User: The target is a Co-chaperone DjlA N-terminal domain-containing protein from the FCB group.

Target sequence: MNRDEGTRKQASPVELAALLADAVCVPGIGEKEAVGQLAAALQVQEEAISEELLYLRAFAIDFAVLMSLGDSPEKDQILSRYYEHWERIDGEAEGTLAILEQRLRDYAAIVGDVEPGHGGLARQLGIALAARCGVDAGPEAGELMIFGARLFAALFDEVSGLLTEVEIVLLEEQ

Starting binder: MPNLFAELYDILRRRGSRGDKDSKDYQNLYRLLVFLRLRVENGSVTIEELVEFVSRRPDVSDETKEELIKVIRSQ

Modelled complex:
């Protein structure tokens, strides 16, 4: 079977949203160990860092979908289903969705302030992550900033790569 | 590609100077440029890949795509 003749693998918004929601909730390989080391070094609760990383992952995924697909029905259907997964999370741990929405707005504001012609968005998001974890400065704060920046960049690349490789088959109204 | 984004954002800036930074067309172009910037910053992206990202964009006019691609291919 040869599918390279201009035909991409097909995926539905339901399938894509489920994969994306899983990526929010499941820490990456080695993340727990890195978080433990950072928490110890910074004298911050491990859970506080993990919680803020959850929000950063959620933003990175939302942002990658929006930036990859633009203002499109594909983006609308994927993000609508993606947010349905968050509503289930909020039903189990009350208040999580409100914090998530606040973090999405906070991170989106940072993106809106990026000057044309200059890089460093991932770094700015890492700085914001560290601030949310209650850390100011010092070499250990810098390590958390870098960790956040790399997490954002890796997720952005993974999601944008996924969306480039599939043909999104929109859901029909019924 | 040290001058690529200076040239691409110059296209955006000229359109903002013509009047309507709040328009959907301006915002859609801005978002596309942010996307391209992040792909370049995050890793190895070829000129062909950048052209493909622009070509597939559903919310940017064909005329704008041609303008962007001309700049991208001049690198």
């Amino acid at each position: 079977m040869n599918r390279d003749e201009g035909t991409r693998k097909q995926a539905s918004p339901v399938e894509l949203a489920a994969l994306l929601a899983d990526a929010v909730c499941v820490p990456g390989i080695g993340e727990k160990e890195a978080v433990g080391q950072l928490a110890a070094a910074l004298q911050v609760q491990e859970e506080a860092i993990s919680e803020e990383l959850l929000y950063l992952r959620a933003f990175a995924i939302d942002f990658a979908v929006l930036m990859s697909l633009g203002d499109s029905p594909e983006k609308d259907q994927i993000l609508s289903r993606y947010y349905e997964h968050w509503e289930r999370i909020d039903g189990e741990a009350e208040g999580t969705l409100a914090i998530l929405e606040q973090r999405l707005r906070d991170y989106a504001a940072i993106v809106g302030d990026v000057e044309p012609g200059h890089g460093g968005l991932a770094r700015q998001l890492g700085i914001a992550l560290a601030a949310r974890c209650g850390v100011d400065a010092g070499p250990e704060a810098g390590e958390l900033m870098i960790f956040g920046a790399r997490l954002f960049a890796a997720l952005f690349d993974e999601v944008s790569g996924l969306l480039t490789e599939v043909e999104i088959v929109l859901l029909e109204e019924q | 590609m040290p001058n690529l984004f200076a040239e691409l954002y110059d296209i955006l800036r000229r359109r903002g100077s013509r009047g309507d930074k709040d328009s959907k067309d301006y915002q859609n172009l801005y978002r596309l440029l942010v996307f391209l910037r992040l792909r370049v910053e995050n890793g190895s992206v070829t000129i062909e890949e950048l052209v493909e990202f622009v070509s597939r964009r559903p919310d940017v006019s064909d005329e704008t795509k041609e303008e962007l691609i001309k700049v991208i291919r001049s690198q």

Expert: All structures and binding effects here are model predictions, not experimental findings.

User: For the first trial, would you expect the binder swap F35->M to destabilise the complex?

Expert: Yes, the complex is likely destabilised. F35, on binder helix 2, packs against target M67, S68, F156 and S160, while the methionine variant has no reliable pose. A flexible chain may cover this patch less well than an aromatic ring.

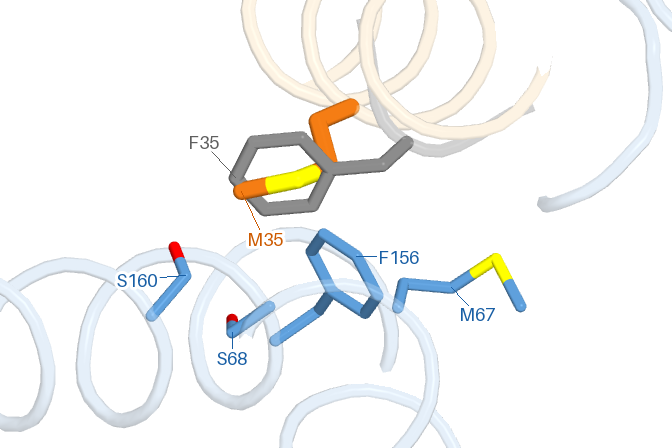
F35->M near target M67, S68, F156 and S160, with the old side chain gray, the new one orange and target residues blue. Throughout, dashed lines are the polar contacts of just the one model drawn; only those that persist from model to model count as bonds in the text.

User: Classify the effect of L38->Q on affinity: enhancing, neutral, or detrimental?

Expert: Detrimental, by prediction. L38, also on helix 2, rests against target F63, L121 and F156. The variant cannot be placed with confidence, perhaps because a polar amide suits these oily neighbours poorly.

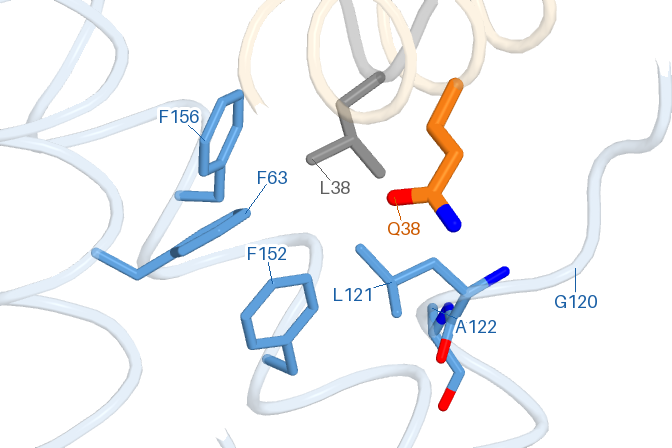
L38->Q overlaid on the earlier pose, near target F63, L121 and F156.

User: Does the variant with V34->L, R56->Y and R57->L hold the target more tightly?

Expert: Seemingly not; its predicted grip loosens. Originally, binder V34 touches target M67, while R56 in helix 3 and R57 in the following loop hydrogen-bond to the backbones of target T164 and M67, respectively. The variant's pose is uncertain, and no single swap can be blamed.

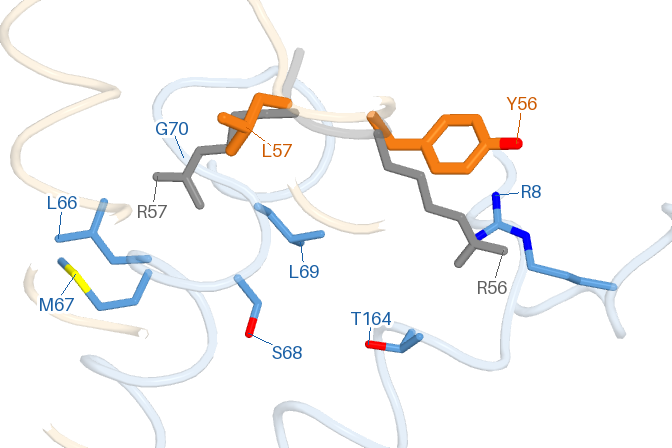
R56->Y and R57->L overlaid on the earlier pose, near target R8, M67 and T164.

User: Is binding better after D59->H, or not?

Expert: Not. It's predicted to be worse, with no dependable pose. Binder loop residue D59 lies against target G70 and hydrogen-bonds to the backbone of target D71, an arrangement a bulkier ring may not reproduce.

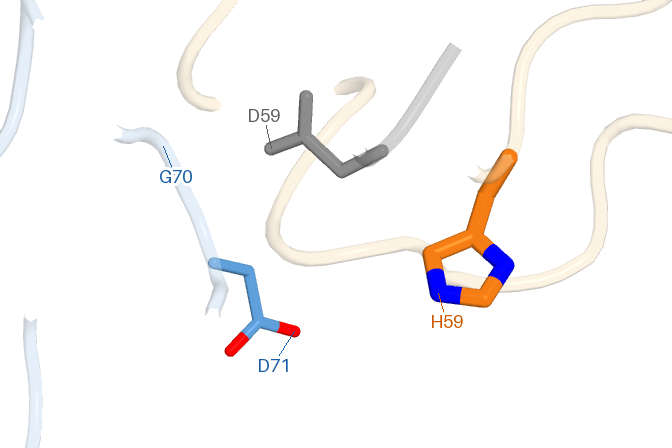
D59->H overlaid on the earlier pose, near target G70 and D71.

User: Up, down, or flat: how does R37->E affect binding?

Expert: Up, and by a lot in the prediction, making this the best design so far. On helix 2, R37 hydrogen-bonds to the target's G117 backbone and packs against its H118; E37 only grazes target G117 and G119. Binder F35, L38 and N42 also lose contact with target F156, L121 and A153, respectively. These contacts don't explain the gain.

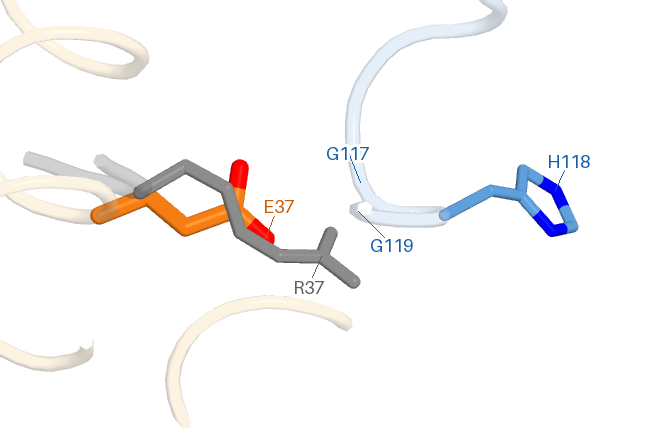
R37->E beside target G117, H118 and G119.

User: With E37 kept, would you expect Y9->F, L38->Y and E49->P to destabilise the complex?

Expert: Yes, it is likely much less stable, and no convincing pose emerges. Beforehand, Y9 on helix 1 touches target P116 and G117, L38 touches target F63 and F156, and E49 has no steady contact. Tyrosine might crowd position 38, or proline might disrupt helix 3, but the effects can't be separated.

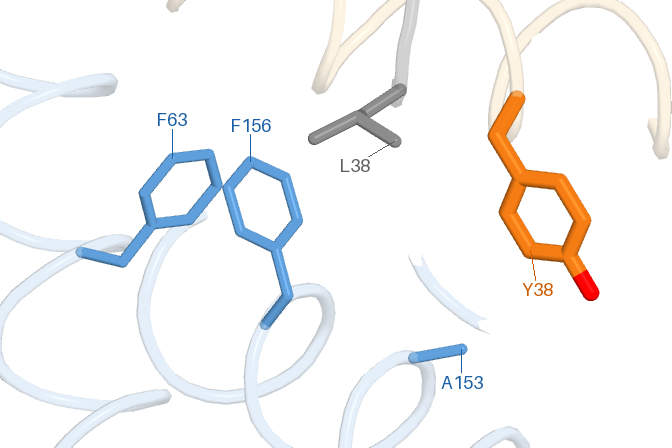
L38->Y overlaid on the earlier pose, near target F63, A153 and F156.

User: Is R13->Y enhancing, neutral, or detrimental for affinity?

Expert: Detrimental, the model suggests. On helix 1, both residues hydrogen-bond to the backbone of target P116, and tyrosine also packs against it. Binder Y30 gains a hydrogen bond to target V111's backbone, and binder R39 a salt bridge with target D157. The added contacts leave the decline unexplained.

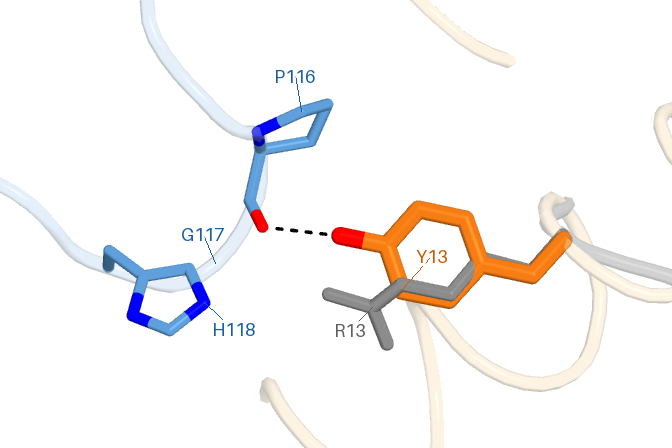
R13->Y beside target P116, G117 and H118.

User: Does the V34->T variant hold on more tightly?

Expert: Seemingly not; its modelled grip loosens sharply. V34, on helix 2, packs against target M67, and threonine touches both that residue and target F63. The two are similar in size, so the likely cost is a hydroxyl placed among nonpolar side chains.

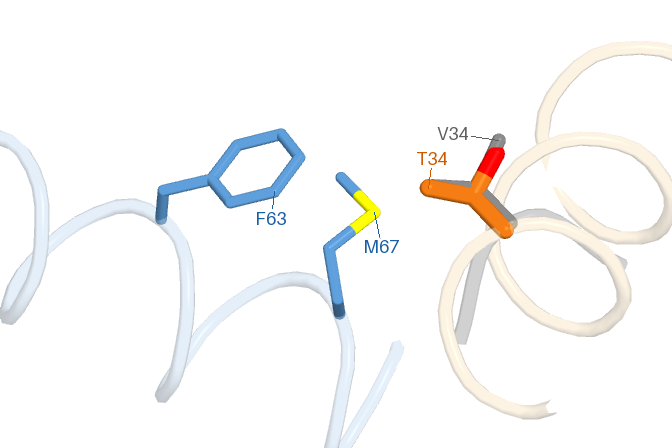
V34->T beside target F63 and M67.

User: Is binding better after F53->I, R57->M and D59->H, or not?

Expert: Not. It's predicted to be far worse, with no trustworthy pose. In the best design so far, F53 on helix 3 touches target T164, R57 hydrogen-bonds to the backbone of target M67 and S68, and D59 to that of target D71. Histidine at 59 already fares poorly alone, though the other swaps may contribute.

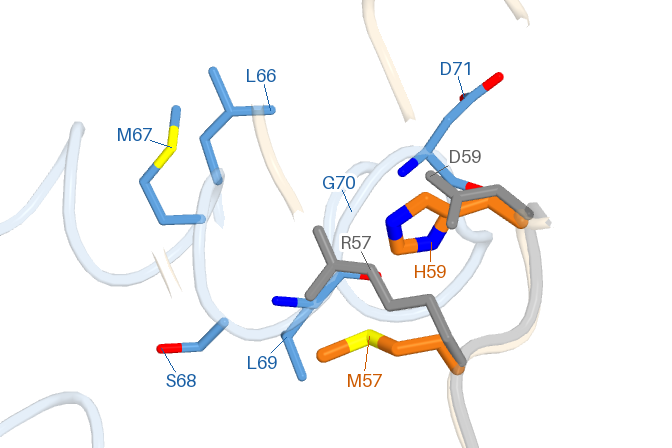
R57->M and D59->H overlaid on the earlier pose, near target M67, S68, G70 and D71.

User: Up, down, or flat: what does D59->Q do to binding?

Expert: Down, steeply, in the prediction. D59 nestles against target G70 and D71 and bonds to the latter's backbone, whereas glutamine leaves the pose unresolved. Taken with histidine, this suggests that aspartate's short reach, its charge, or both matter here.

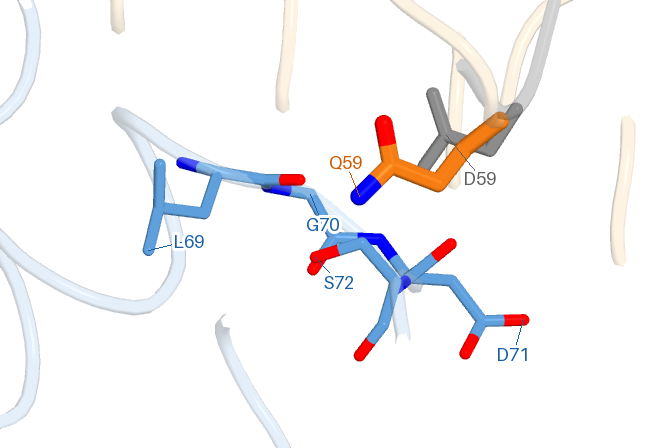
D59->Q overlaid on the earlier pose, near target G70, D71 and S72.

User: Would you expect L38->M, E52->L and F53->S to destabilise the complex?

Expert: Yes, it is likely destabilised. M38 keeps leucine's contacts with target F63 and F156 and adds target F152. On helix 3, position 52 has no steady contact either way, and S53 loses phenylalanine's packing against target T164. That loss may matter, but no swap is tested alone.

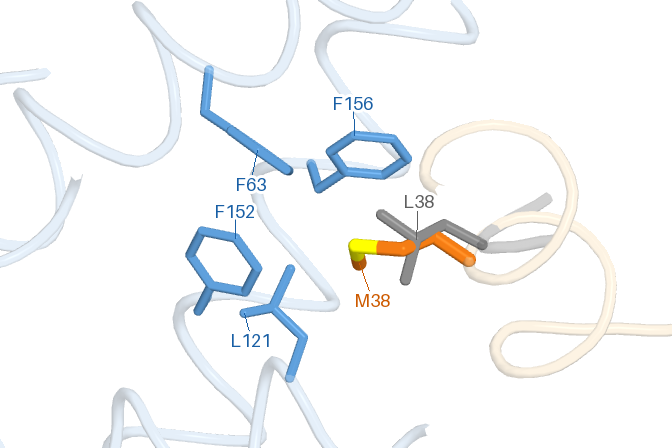
L38->M among target F63, L121, F152 and F156.

User: How would you classify Y30->F: enhancing, neutral, or detrimental?

Expert: Detrimental to predicted affinity. Either ring on helix 2 packs against target P116, so the contacts offer no explanation. The missing hydroxyl hints that a polar tip is useful here.

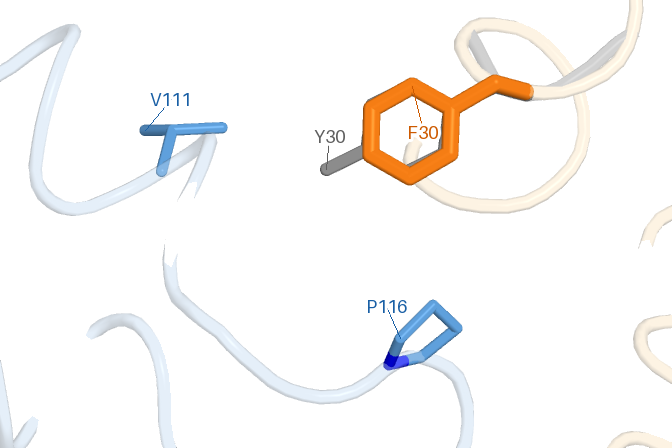
Y30->F near target V111 and P116.

User: Does the variant with Y9->F, Y30->R and F35->Y grip more tightly?

Expert: Seemingly yes, by prediction, and it becomes the best design so far. F9 keeps tyrosine's contacts with target P116 and G117. R30 trades packing on target P116 for hydrogen bonds to the backbone of target V111 and V114, plausibly because arginine can reach exposed carbonyls. Y35 stays on target M67 and S68 and touches target F156 instead of T164.

Elsewhere, binder E37 gains a hydrogen bond to target G119's backbone, and binder F53 leaves target T164. The three swaps carry forward together, with no way to divide the credit.

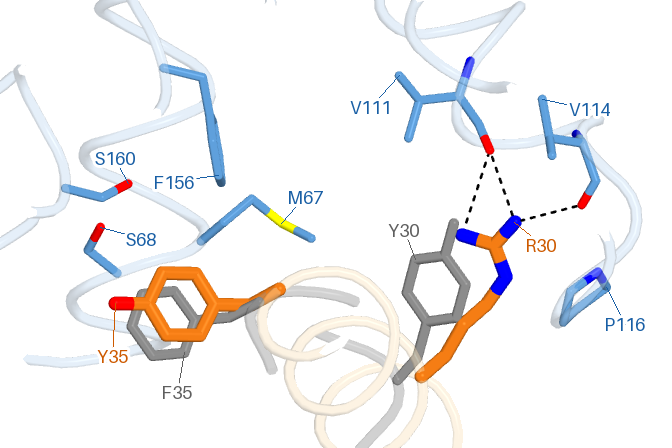
F35->Y and Y30->R with target M67, S68, V111, V114 and F156.

User: Is binding better after A6->R, or not?

Expert: Better, yes, as modelled, so R6 joins the best design so far. Neither residue at this helix 1 position touches the target steadily. Binder P58 newly packs against target S72, but any link to the swap would be indirect.

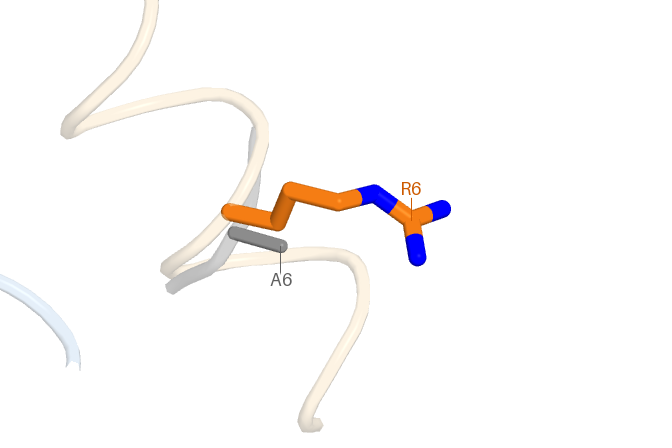
A6->R, with no target residue close enough to be drawn.

User: Up, down, or flat: how do F9->Y, R39->E and P58->V affect binding?

Expert: Down, with a large predicted drop and no credible pose. Before the swaps, binder F9 touches target P116 and G117, R39 on helix 2 touches target S160, and loop residue P58 touches target S72. Glutamate might be repelled by nearby target D157, and losing proline might loosen the loop, but neither idea is tested separately.

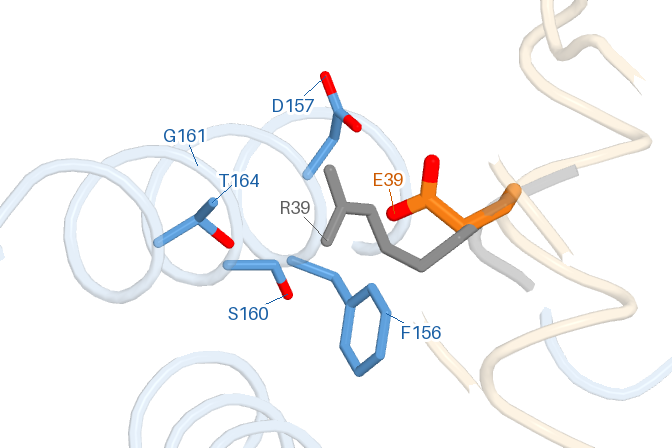
R39->E overlaid on the earlier pose, near target D157, S160 and T164.

User: Would you expect R31->N to destabilise the complex?

Expert: No, the complex is likely stabilised, giving a new best design so far. On helix 2, R31 packs against target L66 and M67, while the shorter asparagine touches only M67. Removing a long, charged chain from this nonpolar spot may help, though the contacts don't establish why.

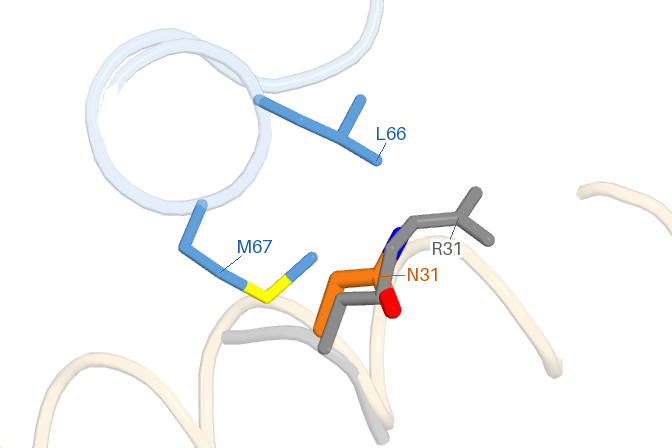
R31->N beside target L66 and M67.

User: Which design is best overall?

Expert: The one carrying A6->R, Y9->F, Y30->R, R31->N, F35->Y and R37->E. It is predicted to bind far better than the start, with a confidently modelled interface.

Final binder: MPNLFRELFDILRRRGSRGDKDSKDYQNLRNLLVYLELRVENGSVTIEELVEFVSRRPDVSDETKEELIKVIRSQ

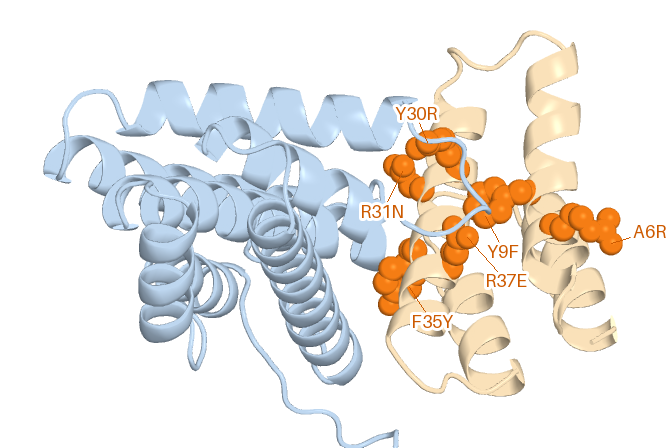
The final complex, with the target pale blue, the binder pale orange and side chains that differ from the start as orange spheres.

User: What does this target want from a binder?

Expert: The predictions favor a helix that lays nonpolar side chains across target F63, M67 and F156: valine at binder position 34, an aromatic ring at 35 and leucine at 38, with the smaller asparagine beside them at 31.

Along the target's V111 to G119 stretch, they favor an aromatic ring at binder position 9, arginine at 13, a hydrogen-bond donor such as arginine at 30, and glutamate at 37, which brings the largest predicted gain without a clear cause. Arginine at 6 helps without steady contact.

On the other side, they favor keeping binder D59 against target G70 and D71. The best design also retains binder K24 in a salt bridge with target D71, R57 bonded to target M67's backbone, and R39 against target S160 and T164, though none is tested alone.

The swaps to avoid, by prediction, put polar groups at binder positions 34 or 38, remove the ring at 35, strip the polar tip from 30, or replace D59 with histidine or glutamine. Extra contacts alone are no guarantee of better predicted binding.